The target was a DUF4232 domain-containing protein from Streptomyces, and the sequence used may represent just one domain of it.

Target sequence: MSDLYLSMGRKEGAAGSLYWAIQFTNTATTACALRGYPGVSALDTSHHQIGPAATHSGSSYGTVTLAPAHSASAIARTTNGPVGGPCLRTGSYLRIYPPGSRSAALVPAPWKTCSGIFQVGPVNVDGTF

Starting minibinder, 93 residues: DAELVEVAELMRRPGVSRRAVRDAIRRAMRSAGSRFEADQEFQIFLKRAENYRDQPDKARILFRALIDVAEEEGDRRLAAEARRDLREFERRQ

Predicted starting complex, target first:
């Protein structure tokens, strides 16, 4: 069982974009390190993928060291509604591979990709895309 | 999350108080911006309790504090989940 717990954090809209934080919380009793981009896909209730996986944003973030109980986030982005094109159907989960992991977690989230935009930023402690 | 860190600090103390842990968990869940976020906080605390396998008395304090908070909030689903997790933890001891 992974000692890294994945959950959804704050959801915010700004300038036609919808941003939703994916949180990574260290539930172990010792520190861990994370660096890079998670793999993120939207799934329906039957775990079938809806649309393409998220693309990575262009900039990197350095290695994040998380003490026990501390969290980092990676921000997922789409548009806030069909402002630049249609929306796909709403999923039930995000399938998320932490950076450098070959194991995924399914995180309940009603994600809907719109305008052909599904992006995810690097894991960071500043809450930035 | 400062509230998650507060609980972790309390759990490191020798002689940790169930009441202090319960009060910190309550604060953490009430500071969440939505019921969805509060439920996620609860799940994080359950996972942390399971990770105290080498200190089972501390695990029990955390599990029971979580049950207390769930009962206090009238959330029968979360209370049942925490009780189930505690039973599974005890089975593995």
């Amino acid at each position: 069982m992974s000692d890294l717990y994945l959950s959804m954090g704050r959801k915010e809209g700004a300038a036609g974009s919808l941003y939703w934080a994916i949180q990574f919380t260290n539930t172990a009793t010792t520190a861990c390190a994370l660096r890079g981009y998670p793999g993120v896909s939207a799934l329906d209730t039957s775990h079938h993928q809806i649309g393409p996986a998220a693309t990575h944003s262009g900039s990197s973030y350095g290695t994040v060291t998380l003490a026990p109980a501390h969290s980092a986030s990676a921000i997922a982005r789409t548009t806030n509604g069909p402002v630049g094109g249609p929306c796909l159907r709403t999923g039930s989960y995000l399938r998320i591979y932490p950076p450098g992991s070959r194991s995924a977690a399914l995180v309940p989230a009603p994600w809907k990709t719109c305008s052909g935009i599904f992006q995810v930023g690097p894991v960071n402690v500043d809450g930035t895309f | 999350d400062a509230e998650l860190v507060e609980v972790a600090e309390l759990m490191r103390r020798p002689g940790v108080s169930r009441r202090a842990v319960r009060d910190a968990i309550r604060r953490a869940m009430r500071s969440a911006g939505s019921r969805f976020e509060a439920d996620q906080e609860f799940q994080i605390f359950l996972k942390r309790a399971e990770n105290y396998r080498d200190q089972p008395d501390k695990a029990r304090i955390l599990f029971r504090a979580l049950i207390d908070v769930a009962e206090e909030e009238g959330d029968r689903r979360l209370a049942a989940e925490a009780r189930r997790d505690l039973r599974e933890f005890e089975r593995r001891q």

The site spanned target strands bearing Tyr5, Ser7, Met8, Thr25 and His70, together with neighboring loops that include Asp3, Thr27, Thr29 and Pro68. The starting binder met it mainly through helix 3, with an additional contact from helix 1. All structures and binding effects described here were computed, and would have to be confirmed by experiment. Each round was made from, and compared with, the best design at that point, called the parent sequence.

## Round 1

Mutating binder Leu4 to Glu and Ile44 to Ala was predicted to impair binding. Ile44 had rested against target Tyr5 and Thr25, whereas binder Leu4 only grazed the surface. The variant could not be placed reliably. Alanine probably left a gap in the nonpolar packing, although the two mutations were not separated.

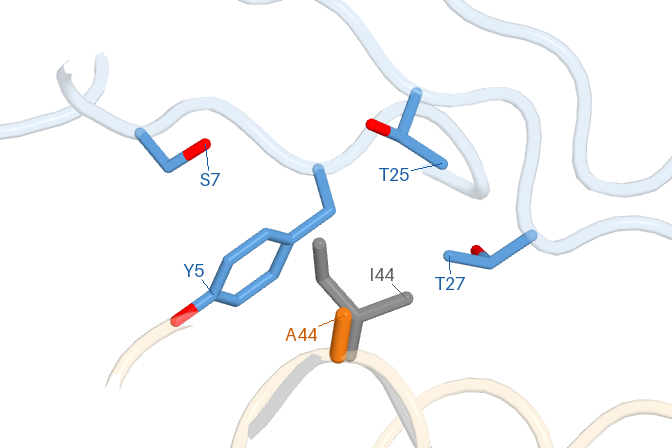
Ile44 to Ala, overlaid on the parent's pose, with the old side chain gray, the new one orange and target Tyr5, Ser7, Thr25 and Thr27 blue. These views use one predicted model apiece and draw its polar contacts as dashes; the text follows the consensus of the predictions, so the two can differ.

## Round 2

Lys47 to His ranked lower than the parent sequence. The helix 3 lysine had lain against target Thr27, and with histidine no dependable binding pose emerged. A short, rigid ring may substitute poorly for a long, flexible, positively charged chain.

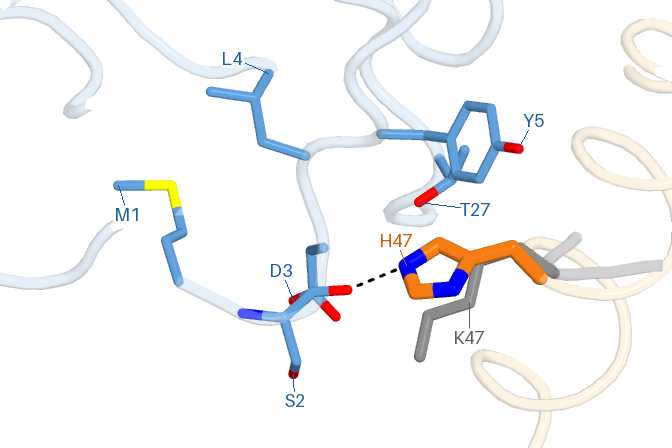
Lys47 to His, with target Asp3, Leu4, Tyr5 and Thr27.

## Round 3

Arg48 to Leu with Glu90 to Leu was predicted to improve binding, and both entered the parent sequence. Arg48 had packed against target Thr27, while leucine only brushed Thr27 and Ala28. Position 90, on helix 5, made no lasting contact in either form. Elsewhere, binder Val5 gained packing with target Ala69, and binder Gln40 lost it with target Ser7. The binder may have settled a little differently, but neither mutation could be credited alone.

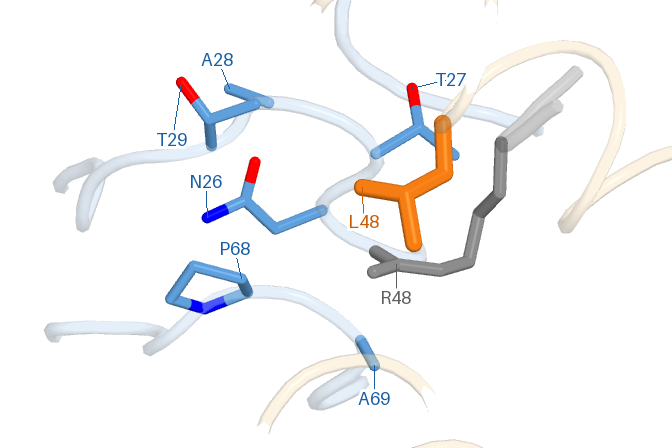
Arg48 to Leu, with target Thr27, Ala28, Thr29 and Pro68.

## Round 4

The combination of Lys47 to Met and Asn51 to Thr was far inferior by the score. Lys47 had contacted target Thr27, and Asn51 had hydrogen-bonded to target Asp3 and Thr27, including the latter's backbone. The variant's placement was uncertain. Removing a charge and an amide from successive helical turns plausibly undid this anchorage.

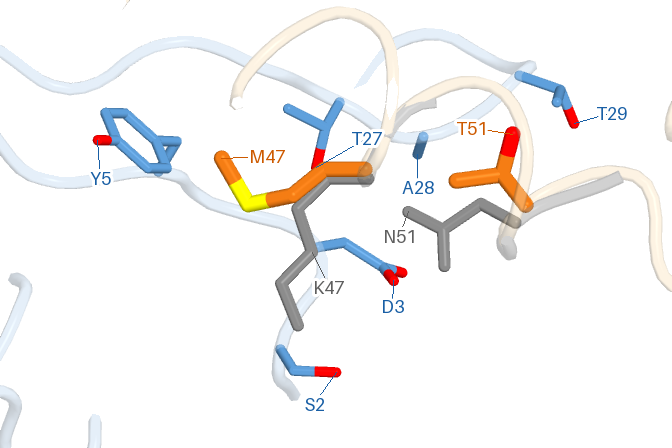
Lys47 to Met and Asn51 to Thr, overlaid on the parent's pose near target Asp3, Tyr5 and Thr27.

## Round 5

Phe36 to His ranked higher and was kept. Although Phe36 had touched target Met8 in the starting design, it no longer held a steady contact, and histidine made none either. The contacts therefore did not explain the gain.

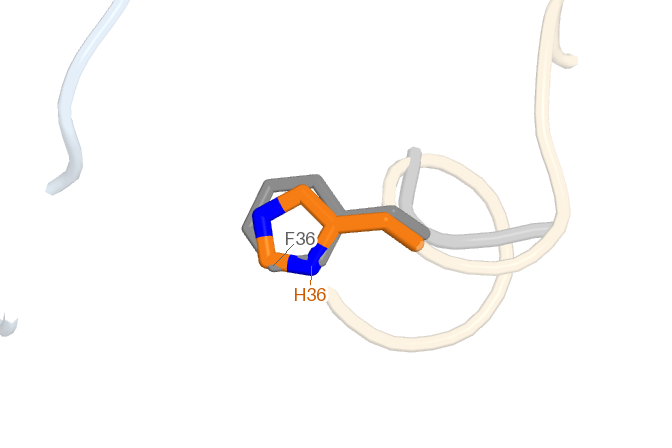
Phe36 to His, with no target residue near enough to show.

## Round 6

Together, Glu6 to Arg, Gln40 to Asn and Glu41 to His were predicted to improve binding greatly, and all were carried forward. On helix 3, Gln40 had only skimmed target Tyr5, Ser7 and Met8. Asparagine, one methylene shorter, both packed against Tyr5 and hydrogen-bonded to it. Positions 6 and 41 had no stable contacts before or after, and binder Asn51 lost a hydrogen bond to target Thr27 while keeping the backbone bond. A better-placed amide at position 40 was the likeliest explanation, though it was not tested alone.

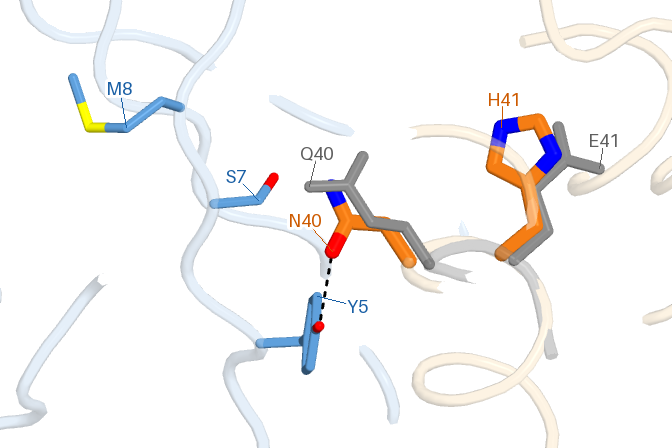
Gln40 to Asn and Glu41 to His, with target Tyr5, Ser7 and Met8.

## Round 7

With Gln43 to Asp and Asn51 to Ser, the design ranked much lower. Gln43 had leaned on target Tyr5, and Asn51 had bonded to the backbone of target Thr27. Neither replacement held a contact, and the binder shifted position, suggesting that the shorter side chains could not reach these partners.

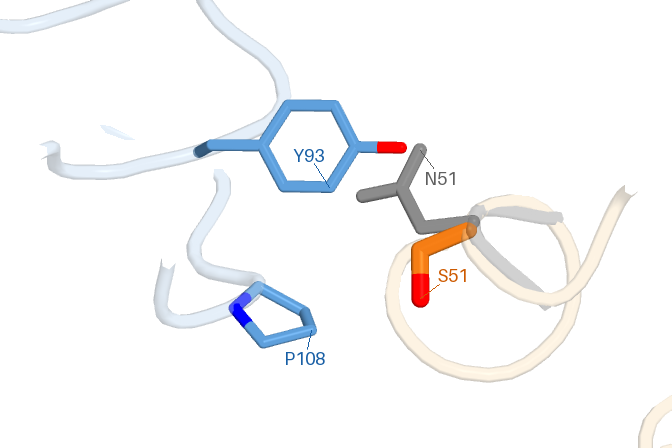
Asn51 to Ser, with the parent overlaid on the new pose near target Tyr93 and Pro108.

## Round 8

Ile25 to Val with Gln55 to Glu was superior by the score and became the parent sequence. Binder position 25 lies in helix 2 and position 55 in a loop. Neither engaged the target consistently before or after, so any benefit was presumably indirect.

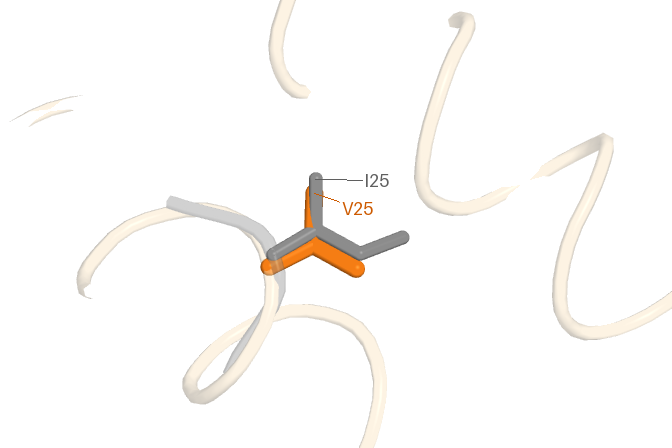
Ile25 to Val, with no target residue within drawing range.

## Round 9

Ala8 to Leu, Gln43 to Ser and Tyr52 to His were jointly predicted to impair binding severely. The three positions kept their respective target partners, Pro68, Tyr5 and Thr29, and binder Leu48 even gained packing against target Thr27. These contacts offered no clear reason for the loss.

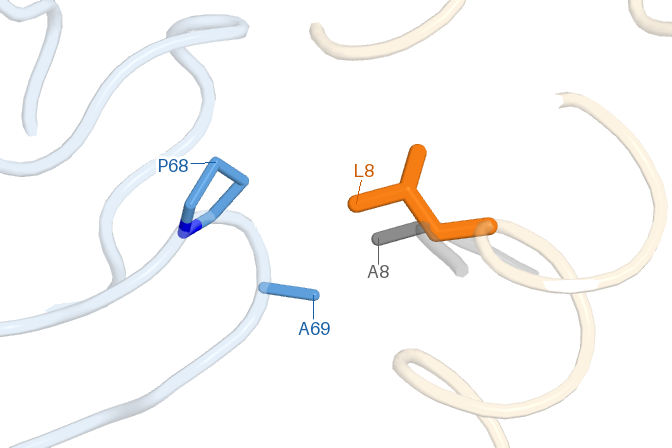
Ala8 to Leu, with target Pro68 and Ala69.

## Round 10

A variant combining Ala8 to Leu, His36 to Glu and Lys47 to His ranked far lower. Leu8 still met target Pro68, Glu36 lost a faint contact with target Met8, and His47 touched target Tyr5 as well as Thr27. Histidine at 47 had already fared poorly alone. Leu8 also appeared in the previous round, so excess bulk on helix 1 may have contributed.

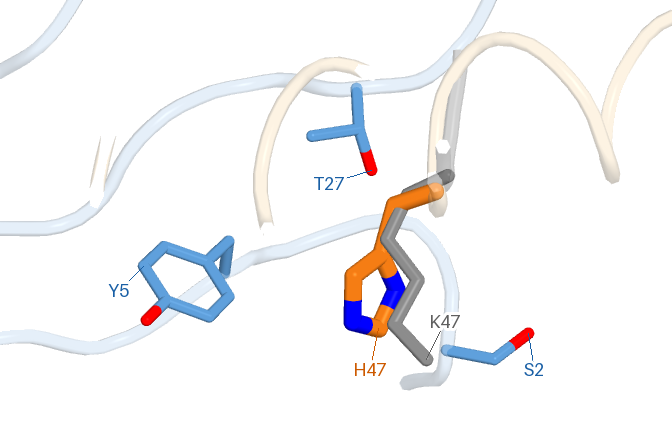
Lys47 to His, with target Ser2, Tyr5 and Thr27.

## Round 11

Asn40 to Tyr was markedly inferior by the score. The new ring packed against target Tyr5 and Ser7 and hydrogen-bonded to target Thr25, but the bond to Tyr5 disappeared. This single mutation suggested that a compact, well-aimed amide mattered more here than broad coverage.

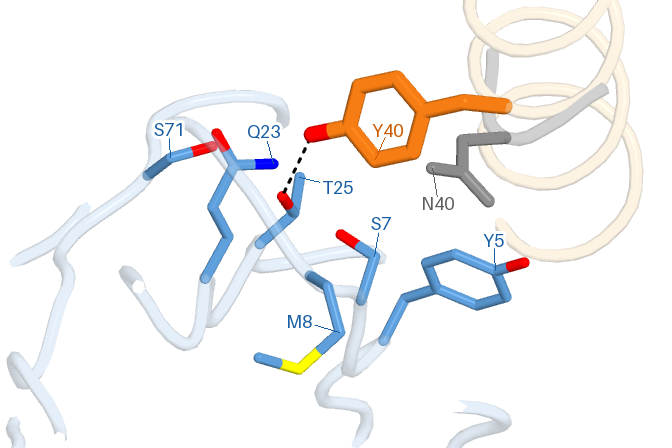
Asn40 to Tyr, with target Tyr5, Ser7, Met8 and Thr25.

## Round 12

Val5 to Leu, Ile44 to Ser and Leu48 to Tyr gave a much lower rank. In the parent, Val5 met target His70, Ile44 covered target Tyr5 and Thr25, and Leu48 skirted the target's Thr27 loop. No trustworthy pose was found for the variant. Small, polar serine probably could not replace the isoleucine packing, although the other mutations may have shared the blame.

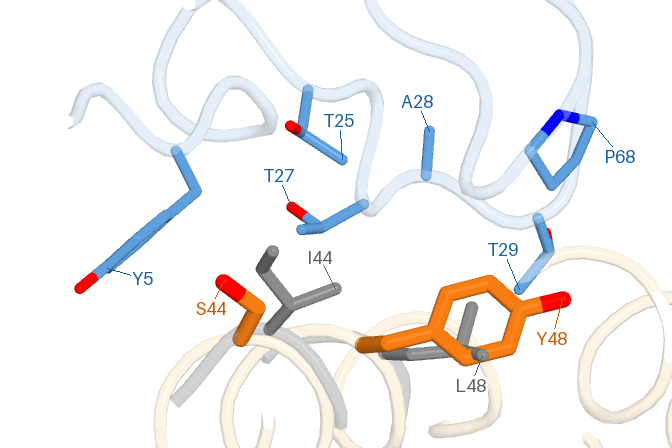
Ile44 to Ser and Leu48 to Tyr, overlaid on the parent's pose near target Tyr5, Thr25, Thr27 and Pro68.

## Round 13

On its own, Val5 to Leu was predicted to impair binding strongly. Leucine retained the contact with target His70 and added target Ala69. Reaching more residues thus brought no advantage, perhaps because the larger side chain disturbed the seating of helix 1.

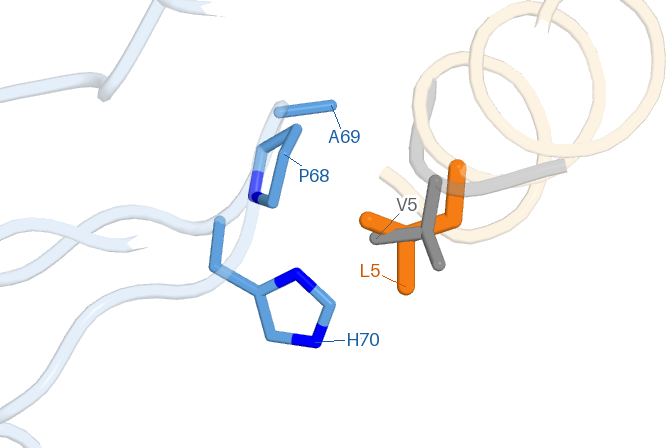
Val5 to Leu, with target Pro68, Ala69 and His70.

## Round 14

Arg12 to Ala, Lys47 to Arg and Glu50 to Ala ranked higher together and joined the parent sequence. Arg47 kept the contact with target Thr27, added packing against target Tyr5 and hydrogen-bonded to the backbone of target Leu4. Ala12 gave up marginal contacts with target Thr29 and Pro68, while position 50 remained unengaged. Arginine's long reach and guanidinium donors suit a backbone carbonyl and may explain the gain, though the alanines could also have helped.

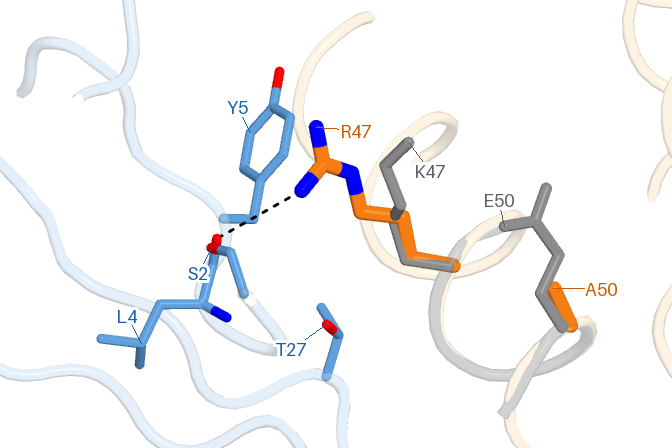
Lys47 to Arg and Glu50 to Ala, with target Ser2, Leu4, Tyr5 and Thr27.

## Round 15

Phe45 to Leu with Leu48 to Phe left the rank essentially unchanged, and the pair was not adopted. Position 45 had no steady partner in either form. Phe48 turned light contacts with target Thr27, Ala28 and Thr29 into packing and reached Pro68, while binder Val5 gained target Ala69. The added contacts brought no net predicted benefit.

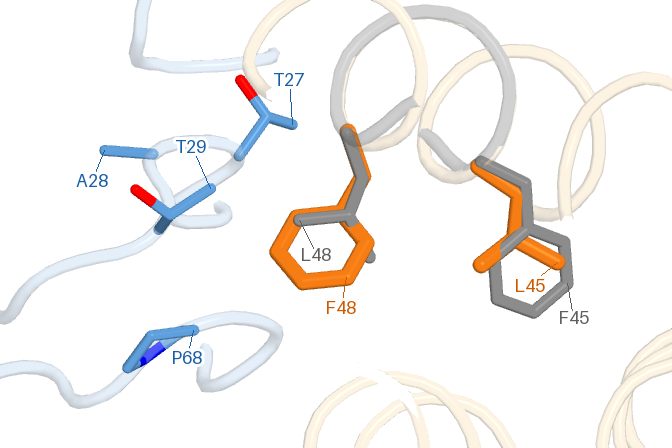
Phe45 to Leu and Leu48 to Phe, with target Thr27, Ala28, Thr29 and Pro68.

## Round 16

Changing binder Leu4 to Tyr, Ile44 to Leu and Asn51 to Leu produced a design far inferior by the score. Binder Leu4 had scarcely reached target Ala69, but Ile44 had packed against target Tyr5, Thr25 and Thr27. The variant had no well-defined pose. A leucine side chain cannot reproduce the Asn51 hydrogen bond to the target backbone, and altered branching at 44 may have compounded that loss.

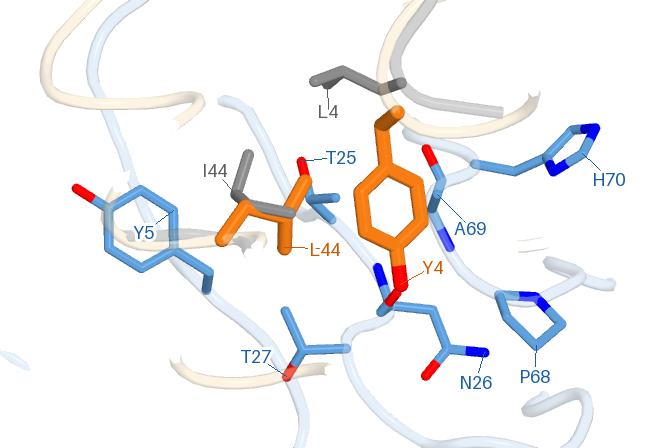
Ile44 to Leu and Leu4 to Tyr, overlaid on the parent's pose near target Tyr5, Thr25, Thr27 and Ala69.

## Round 17

Asn40 to Gln and Leu48 to Arg, both returns to starting residues, ranked far lower. Gln40 touched target Tyr5 without hydrogen-bonding to it, Arg48 packed against target Thr27, and binder Val5 gained target Ala69. The result agreed with rounds 3 and 6 but did not separate the two positions.

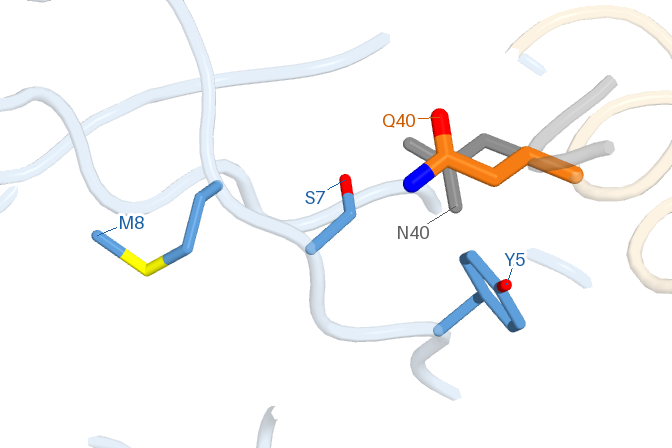
Asn40 to Gln, with target Tyr5, Ser7 and Met8.

## Round 18

Asn51 to Asp was predicted to impair binding sharply. Aspartate lost the bond to the backbone of target Thr27, instead packing against target Ala28 and Thr29 and hydrogen-bonding to the side chain and backbone of Thr29. It also placed a negative charge near target Asp3. Repulsion and the loss of an amide donor probably outweighed the new bonds.

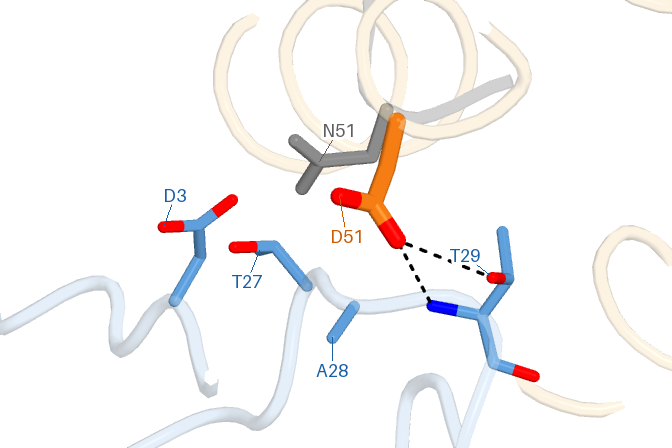
Asn51 to Asp, with target Asp3, Thr27, Ala28 and Thr29.

## What the predictions favored

The best design arose in round 14 and also carried the mutations of rounds 3, 5, 6 and 8. It ranked far higher than the starting binder, and its interface was predicted with confidence.

Final sequence: DAELVRVAELMARPGVSRRAVRDAVRRAMRSAGSRHEADNHFQIFLRLAANYRDEPDKARILFRALIDVAEEEGDRRLAAEARRDLREFLRRQ

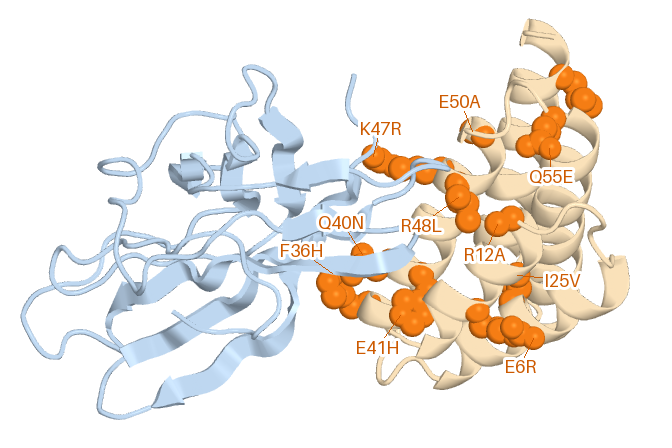
The final complex, with the target pale blue, the binder pale orange and side chains that differ from the start as orange spheres.

The predictions favored a binder whose helix 3 lay across target Tyr5, Thr25 and Thr27. Nonpolar, branched Ile44 sat at the center, flanked by hydrogen-bonding side chains of suitable length: short Asn40 for target Tyr5, long Arg47 for the backbone of target Leu4, and neutral Asn51 for the backbone of target Thr27. Binder Gln43 and Tyr52 added packing against target Tyr5 and Thr29, respectively. On helix 1, small Val5 and Ala8 suited target His70 and Pro68. Leucine sufficed at binder position 48, and phenylalanine appeared tolerated.

The clearest things to avoid in the binder, each shown by a single mutation, were leucine at 5, a bulky tyrosine at 40, histidine at 47 and an acidic residue at 51 beside target Asp3. Combined mutations also argued, less directly, against enlarging Ala8, shortening Gln43 or replacing Ile44. Appropriate size and hydrogen-bond chemistry appeared to count for more than touching additional target residues.